The target is adenylyl-sulfate kinase from Desulfovibrio.

Target sequence: MMPVIWLLGLSGSGKTTLGSLLRLYLETRGHEVEFIDGDCFRRRFGFSGFRPEDRLRNIDAMREHVLQRHAQGKICIVAAITPYECMRQKNRDEIPLYREVWVRCSLNTLVERDTKGFYARAARGEMDLLTGVSDAFDEPLRADRVVDTDRFSLAESYVALRDLAEEALAESRNWRRISEDLPLESVSGGPARCNAPFSLNRNDV

Starting minibinder sequence: MKLTPEQRARMESAYADYLAAYERAKGRPATDAEREVIILLAAELVRGVDVFAGKTHEELRDAVVRHV

Computed backbone of the complex, before any changes:
């Protein structure tokens, strides 16, 4: 059972950069990693709308993708805005070894950086449904880690993220050691049936 | 990470150059955290990962100095 690291926060907060650094770190240590960037996922799978219902469908699809890759033994890193607490609660309920990271950057800093011009366009009324400006962003008060990219350097932010990932990996190794020490037989069945409940029982029909 | 000997040599050369530029700009030795980020960025340059794809060596060195 490998961890899932879900980076959430406003556009431009540094999620993709931090997620990419973490991926490189984990790959260097020999892990198989699936990196899911919200913008790339939208383009790849045709999720073009930004209404609340469109965002819910997109995050539901991303969660399903994560569960499939997790069942294959990969570490999943997600970088997506994930603006609603109900999305995050569903992640917590359904994703094994889920770790939620709020990549926090003040709106003032995001406006100052505005590398894609999104915040300037929203301020002029030329863009609707920009999260944190014209659309809701629920404050993620239940995140496992908060990383302040407007107050801390890239190196400091990366270390906080790496340490969380290593904590989750340590928990994963403990689960693996416990499973290896126990008889593979369950009280009611044989181990040859390989009923991995979090991998096979993800078939929500 | 599976780098060819040529790729590893390029990564080590980029890392040394980026680290020297960073430490000169900061006026102090890099921390362990800063060194780790710099080596990861040097590894990405060698691998051609899309996040930094198309940047010159000089452009990435300048980004290291400015943003790490």
């Amino acid at each position: 059972m490998m961890p899932v690291i879900w980076l959430l926060g406003l556009s431009g907060s540094g999620k993709t950069t931090l997620g990419s650094l973490l991926r490189l770190y984990l790959e260097t240590r020999g892990h198989e990693v699936e990196f899911i960037d919200g913008d790339c996922f939208r383009r790849r799978f045709g999720f073009s709308g930004f209404r609340p219902e469109d965002r819910l469908r997109n995050i539901d699809a991303m969660r399903e993708h994560v569960l499939q890759r997790h069942a294959q033994g990969k570490i999943c890193i997600v970088a997506a805005i994930t603006p609603y607490e109900c999305m995050r609660q569903k992640n917590r309920d359904e994703i094994p070894l889920y770790r939620e990271v709020w990549v926090r950057c003040s709106l003032n800093t995001l406006v100052e950086r505005d590398t894609k011009g999104f915040y300037a366009r929203a301020a002029r009324g030329e863009m609707d449904l920009l999260t944190g400006v014209s659309d809701a962003f629920d404050e993620p008060l239940r995140a496992d880690r908060v990383v302040d990219t407007d107050r801390f350097s890239l190196a400091e932010s990366y270390v906080a993220l790496r340490d969380l990932a290593e904590e989750a990996l340590a928990e994963s190794r403990n689960w693996r050691r416990i499973s290896e020490d126990l008889p593979l037989e369950s009280v009611s069945g044989g181990p040859a049936r390989c009923n991995a409940p979090f991998s096979l029982n993800r078939n929500d029909v | 990470m599976k780098l060819t000997p040529e790729q590893r040599a390029r990564m080590e050369s980029a890392y040394a150059d980026y680290l020297a530029a960073y430490e000169r700009a900061k006026g102090r030795p890099a921390t362990d955290a800063e060194r780790e980020v710099i080596i990861l960025l040097a590894a990405e340059l060698v691998r051609g990962v899309d996040v930094f794809a198309g940047k010159t060596h000089e452009e990435l060195r300048d980004a290291v100095v400015r943003h790490v």

Every structure here is predicted, and every effect on binding is computed from those models rather than measured.

The first mutant puts tryptophan in place of the binder's Ala33, tryptophan in place of Glu36 and phenylalanine in place of Val37, all in helix 2. Ala33 rests on target Ala155, and Val37 on target Ala155 and Tyr158. Glu36 lies against Tyr158, hydrogen-bonds to it and forms a salt bridge with target Arg162. The predicted change in binding is a large decrease. No reliable pose emerges; three bulky rings may not fit, but no single edit can be blamed. The starting design remains the current lead.

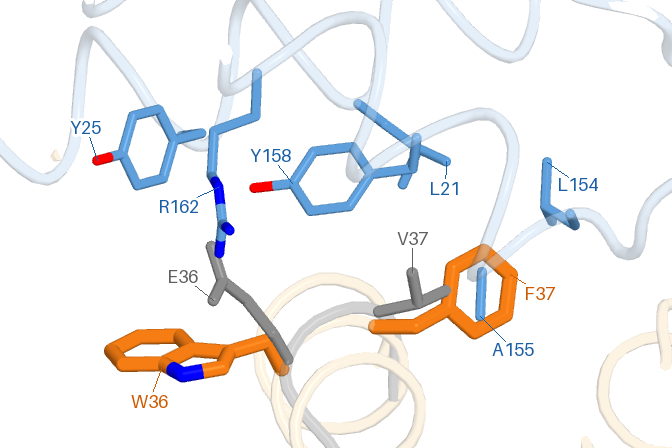
Phenylalanine at 37 and tryptophan at 36, laid onto the earlier pose near target Ala155, Tyr158 and Arg162, with old side chains gray, new ones orange and target residues blue. These views use one predicted model apiece and draw its polar contacts as dashes; the text follows the consensus of the predictions, so the two can differ.

The next mutant has only phenylalanine in place of Glu36, the partner of target Tyr158 and Arg162. Predicted binding drops sharply, and the binder cannot be placed with confidence. Phenylalanine can form neither the hydrogen bond nor the salt bridge, which probably accounts for the loss.

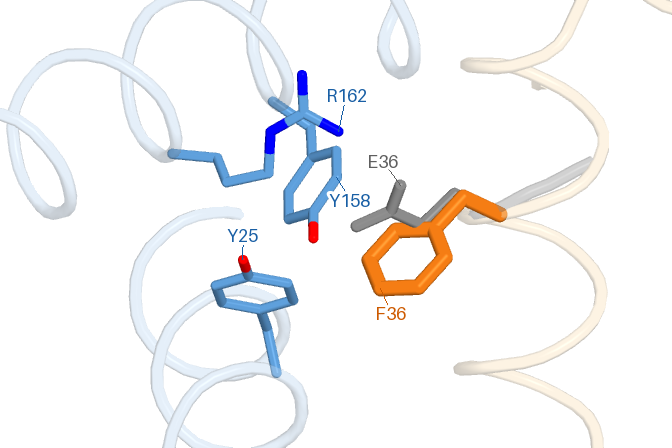
Phenylalanine at 36, laid onto the earlier pose beside target Tyr25, Tyr158 and Arg162.

Consider tyrosine in place of Glu36, facing the same target pair. It is predicted to hurt binding badly, again with no dependable pose. A hydroxyl on a large ring is apparently no substitute for a carboxylate.

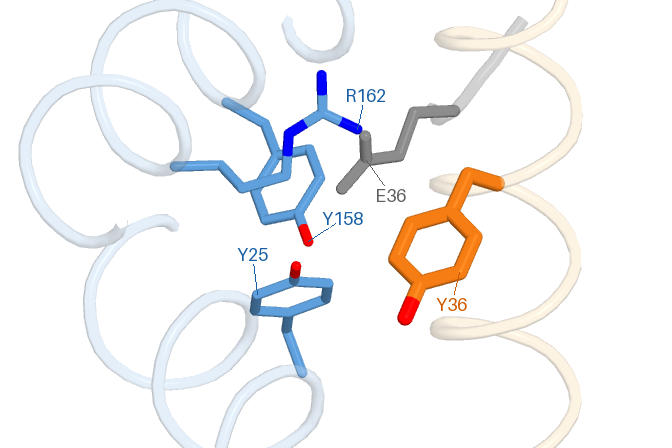
Tyrosine at 36 with target Tyr25, Tyr158 and Arg162.

Serine in place of Met1 comes with asparagine in place of Glu34 and leucine in place of Glu36. Met1, in a loop, grazes target Leu24, Glu27 and Thr28, while Glu34 leans on target Ala155 and Glu36 holds its polar partners. This mutant is predicted to bind far more loosely, and its pose is uncertain. Losing Glu36 could be enough, though the other edits may contribute.

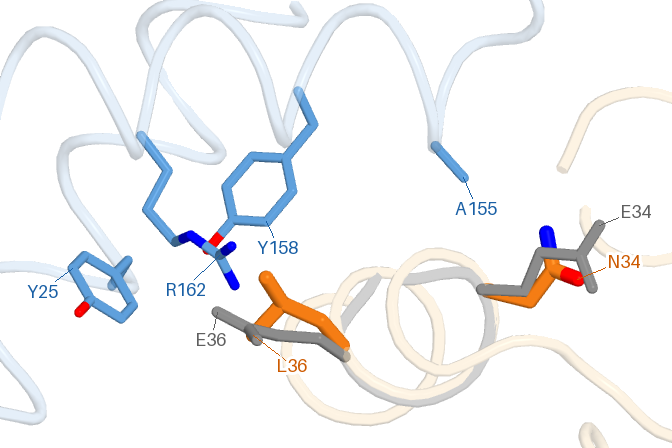
Leucine at 36 and asparagine at 34, laid onto the earlier pose near target Ala155, Tyr158 and Arg162.

Another mutant has phenylalanine in place of Val37, lysine in place of Arg47 and alanine in place of Glu58. Val37 touches target Ala155 and Tyr158, Arg47 in helix 2 forms a salt bridge with target Glu27, and Glu58 in helix 3 has no lasting contact. Judged against the current lead, predicted binding is greatly diminished. Without a trustworthy pose, crowding at 37 and a weakened salt bridge are only guesses.

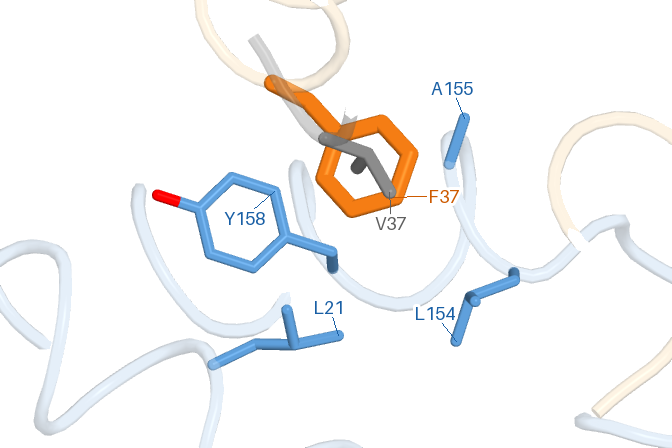
Phenylalanine at 37 with target Leu21, Leu154, Ala155 and Tyr158.

Next come aspartate in place of Val51, phenylalanine in place of His67 and arginine in place of Val68. Loop residue Val51 brushes target Ser20, His67 in helix 3 brushes target Leu154, and the terminal Val68 shares a backbone hydrogen bond with target Ala155. The predicted call is little change in binding, so the edits are not kept. In a shifted pose, Asp51 has no regular partner and Phe67 rests on Leu154. Arg68 hydrogen-bonds to the backbone of target Thr149 and Phe152 but approaches the like charge of target Arg113. Gains and costs may cancel.

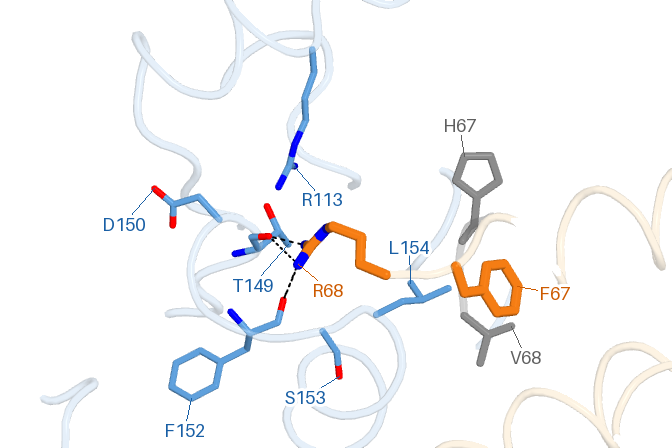
Arginine at 68 and phenylalanine at 67 near target Arg113, Thr149, Phe152 and Leu154, with the old binder laid onto the new pose.

Arginine in place of Glu36 is combined with methionine in place of Glu44 and leucine in place of Val68. The old residues meet target Tyr158 and Arg162, Leu24, and Ala155, respectively. The computed change in binding is a large decrease, with no convincing pose. Arg36 could repel Arg162, although the edits cannot be separated.

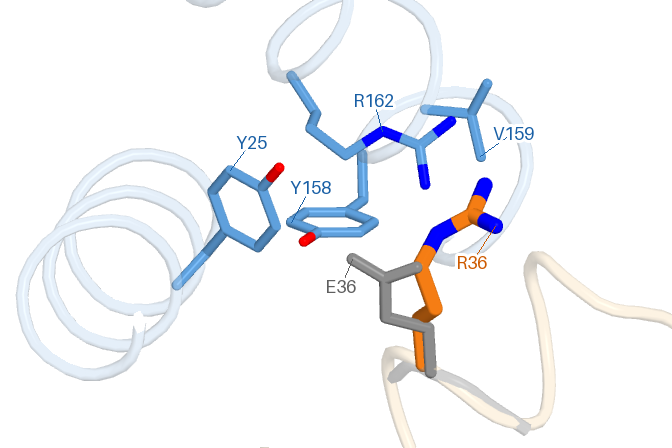
Arginine at 36, laid onto the earlier pose near target Tyr25, Tyr158 and Arg162.

Now take glutamate in place of Lys2, leucine in place of Val37 and isoleucine in place of Val68. Loop residue Lys2 has no stable contact; both valines meet target Ala155, and Val37 also meets Tyr158. Given these edits, predicted binding drops. The pose shifts, with Leu37 against target Leu21, Leu154 and Ala155, and Ile68 only skimming Ser153 and Ala155. Binder Arg47 gains packing against target Glu27 and Thr28, but binder Leu41 leaves Leu21. The larger side chains may displace the binder.

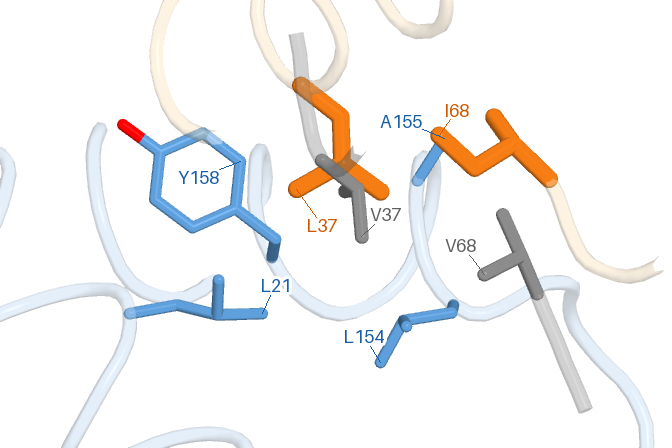
Leucine at 37 and isoleucine at 68 with target Leu21, Leu154, Ala155 and Tyr158.

The following mutant has tyrosine in place of Glu34, which touches target Ala155, and phenylalanine in place of Leu40, which sits among target Leu21, Leu24, Tyr25 and Tyr158. The pair is expected to hurt binding severely, and no reliable pose results. Leu40's site may be too snug for a ring, though Tyr34 could share the blame.

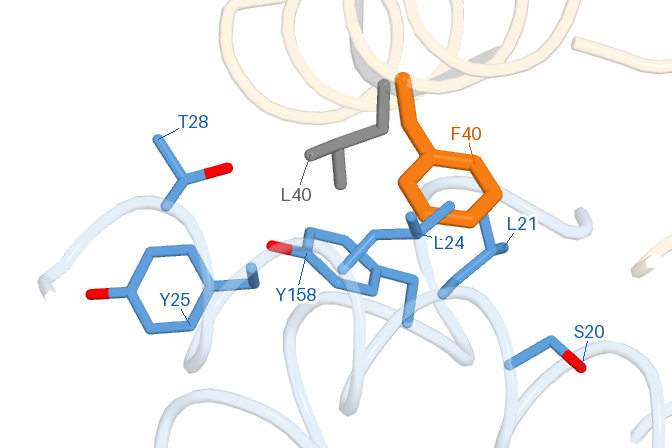
Phenylalanine at 40, laid onto the earlier pose among target Leu21, Leu24, Tyr25 and Tyr158.

Alanine in place of Glu44 shortens a helix 2 side chain that lies against target Leu24. This mutant is predicted to bind far more tightly and becomes the current lead. Ala44 hardly reaches Leu24, but binder Val49 now packs against it, binder Val51 against target Leu21, and binder Arg8 against target Arg202. Removing a long, charged group from a hydrophobic patch probably lets the surfaces settle together.

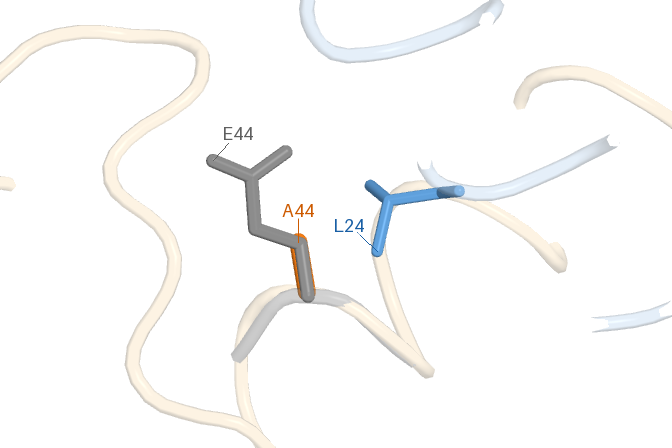
Alanine at 44 beside target Leu24, with the old binder laid onto the new pose.

Onto that lead go glutamine in place of Glu34, tyrosine in place of Ile39 and glycine in place of Ala44. These helix 2 residues touch target Ala155, Leu200 and, faintly, Leu24, respectively. Against the current lead, the trio confers improved predicted binding and is carried forward. Gln34 only grazes Ala155, Tyr39 stays on Leu200, and Gly44 still skims Leu24. Binder Arg8 and Glu36 lose their packing against target Arg202 and Arg162, respectively, and binder Val68 loses its backbone hydrogen bond. The contacts do not explain the gain.

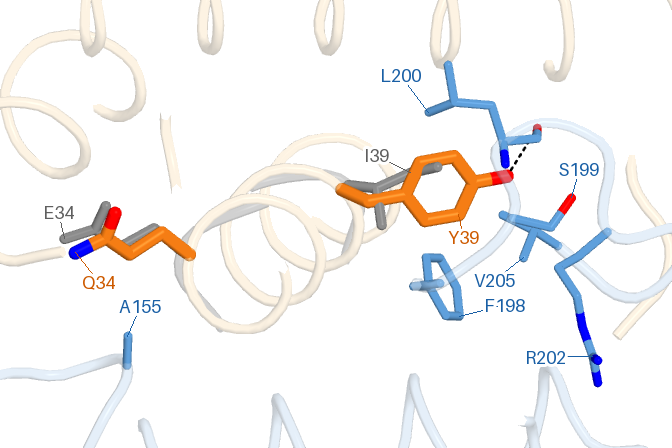
Tyrosine at 39 and glutamine at 34 with target Ala155, Phe198 and Leu200.

Glutamate in place of Asp32 lengthens a helix 2 residue with no consistent target partner. The predicted call is essentially no effect on binding, and the lead stands. Glu32 finds no partner either, which likely explains the result.

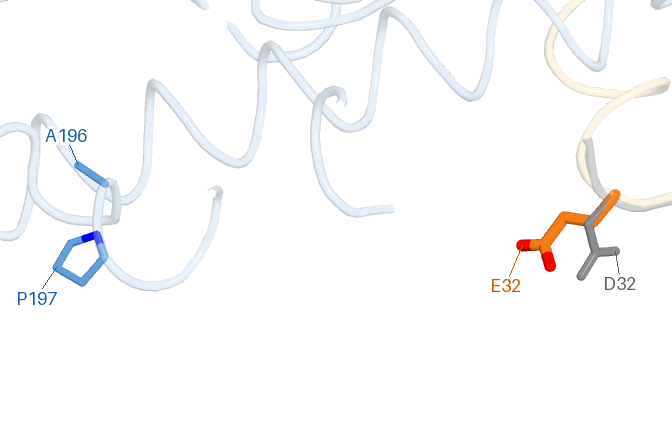
Glutamate at 32 with target Ala196 and Pro197.

Aspartate in place of Tyr39 removes the ring lying on target Leu200. The predicted change in binding is negligible, and Tyr39 stays. Asp39 makes no lasting contact, while binder Leu40 gains target Leu21 and binder Arg47 gains target Leu24. Either Leu200 matters little or these gains compensate.

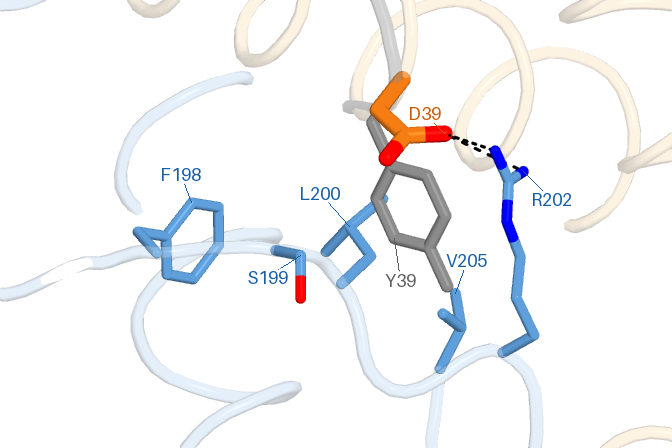
Aspartate at 39 with target Phe198, Leu200 and Arg202.

Another mutant has aspartate in place of Glu12, lysine in place of Ala33 and proline in place of Leu41. Glu12 in helix 1 brushes target Leu200, Ala33 brushes target Ala155 and Val159, and Leu41 rests on target Leu21. Predicted binding drops steeply, leaving the pose unresolved. Proline disrupts helices and is the natural suspect, but it is not tested alone.

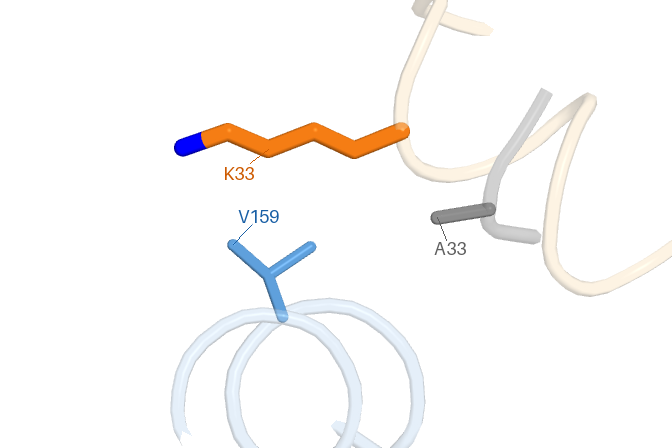
Lysine at 33 with target Val159.

Consider methionine in place of Leu3, methionine in place of Glu36 and alanine in place of Leu40. Loop residue Leu3 has no regular partner, Glu36 engages target Tyr25, Tyr158 and Arg162, and Leu40 meets both tyrosines and target Leu24. The combination is predicted to hurt binding greatly. Met3 remains unengaged, Met36 touches the tyrosines without the polar bonds, and Ala40 scarcely reaches target Leu21 and Leu24. Both central losses plausibly contribute.

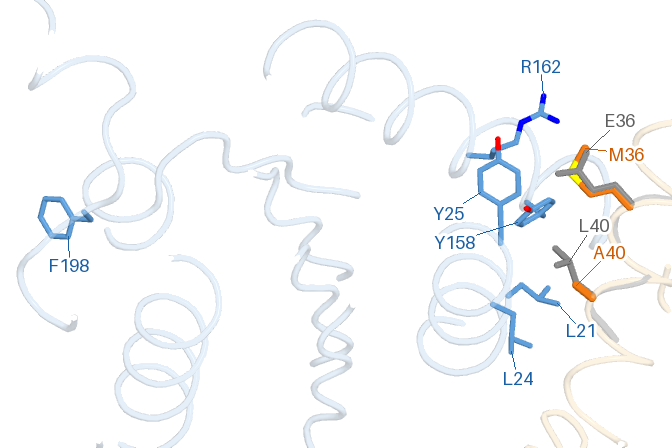
Methionine at 36 and alanine at 40 with target Leu21, Leu24, Tyr25, Tyr158 and Arg162.

Glutamate in place of Val49 changes a loop residue that lightly touches target Arg23. This mutant is predicted to bind much like the current lead and is not kept. Glu49 forms a salt bridge with Arg23, which perhaps only repays the cost of stripping water from the charges.

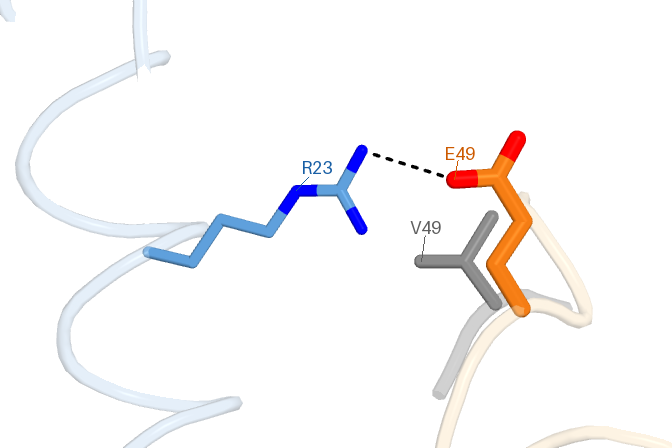
Glutamate at 49 with target Arg23.

Tyrosine in place of Leu41 comes with leucine in place of Ala43, both in helix 2. Leu41 contacts target Leu21, while Ala43 has no steady partner. Judged against the current lead, the pair confers improved predicted binding and is kept. Tyr41 spans target Leu21 and Leu154, and Leu43 reaches target Leu24. Binder Leu40 also gains Leu21, and binder Arg47 gains Leu24. Broader hydrophobic coverage is the likely reason, though neither edit can be credited alone.

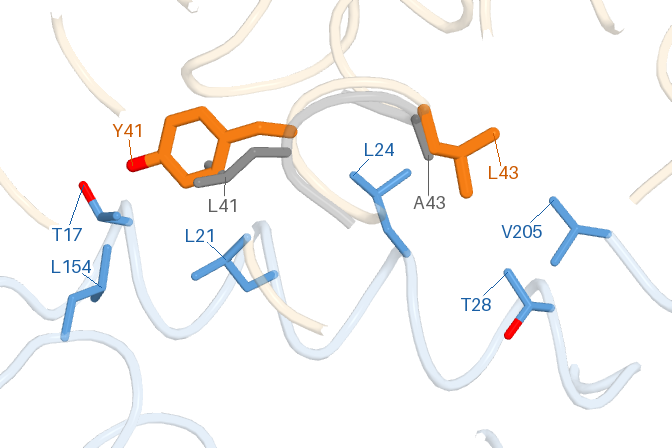
Tyrosine at 41 and leucine at 43 with target Leu21, Leu24 and Leu154.

This mutant is the best overall, with a confidently modelled interface and far better predicted binding than the start. It carries Gln34, Tyr39, Tyr41, Leu43 and Gly44.

Final sequence: MKLTPEQRARMESAYADYLAAYERAKGRPATDAQREVIYLYALGLVRGVDVFAGKTHEELRDAVVRHV

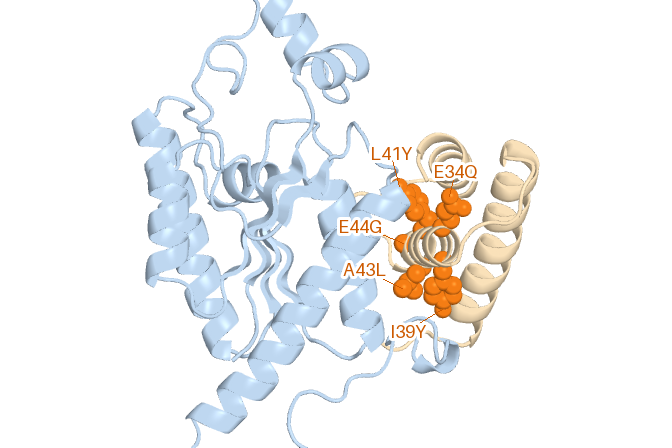
The final complex, with the target pale blue, the binder pale orange and side chains that differ from the start as orange spheres.

The predictions favor a binder whose helix 2 carries the interface. They favor glutamate at 36 for target Tyr158 and Arg162, with valine at 37 and leucine at 40 against the patch formed by target Leu21, Leu24, Tyr25, Ala155 and Tyr158. Position 44 does best small and uncharged, while tyrosine at 41 and leucine at 43 together extend the hydrophobic contact. At the edge, binder Arg47 pairs with target Glu27, and the loop from 49 to 52 covers target Thr16, Ser20, Arg23 and Leu24, with binder Asp50 forming a salt bridge to Arg23. Binder positions 32, 39 and 49 tolerate the acidic residues tried. The predictions argue most clearly against replacing Glu36 or keeping glutamate at 44. On the weaker evidence of combined edits, they also disfavor enlarging 37, putting phenylalanine or alanine at 40, and placing proline within helix 2.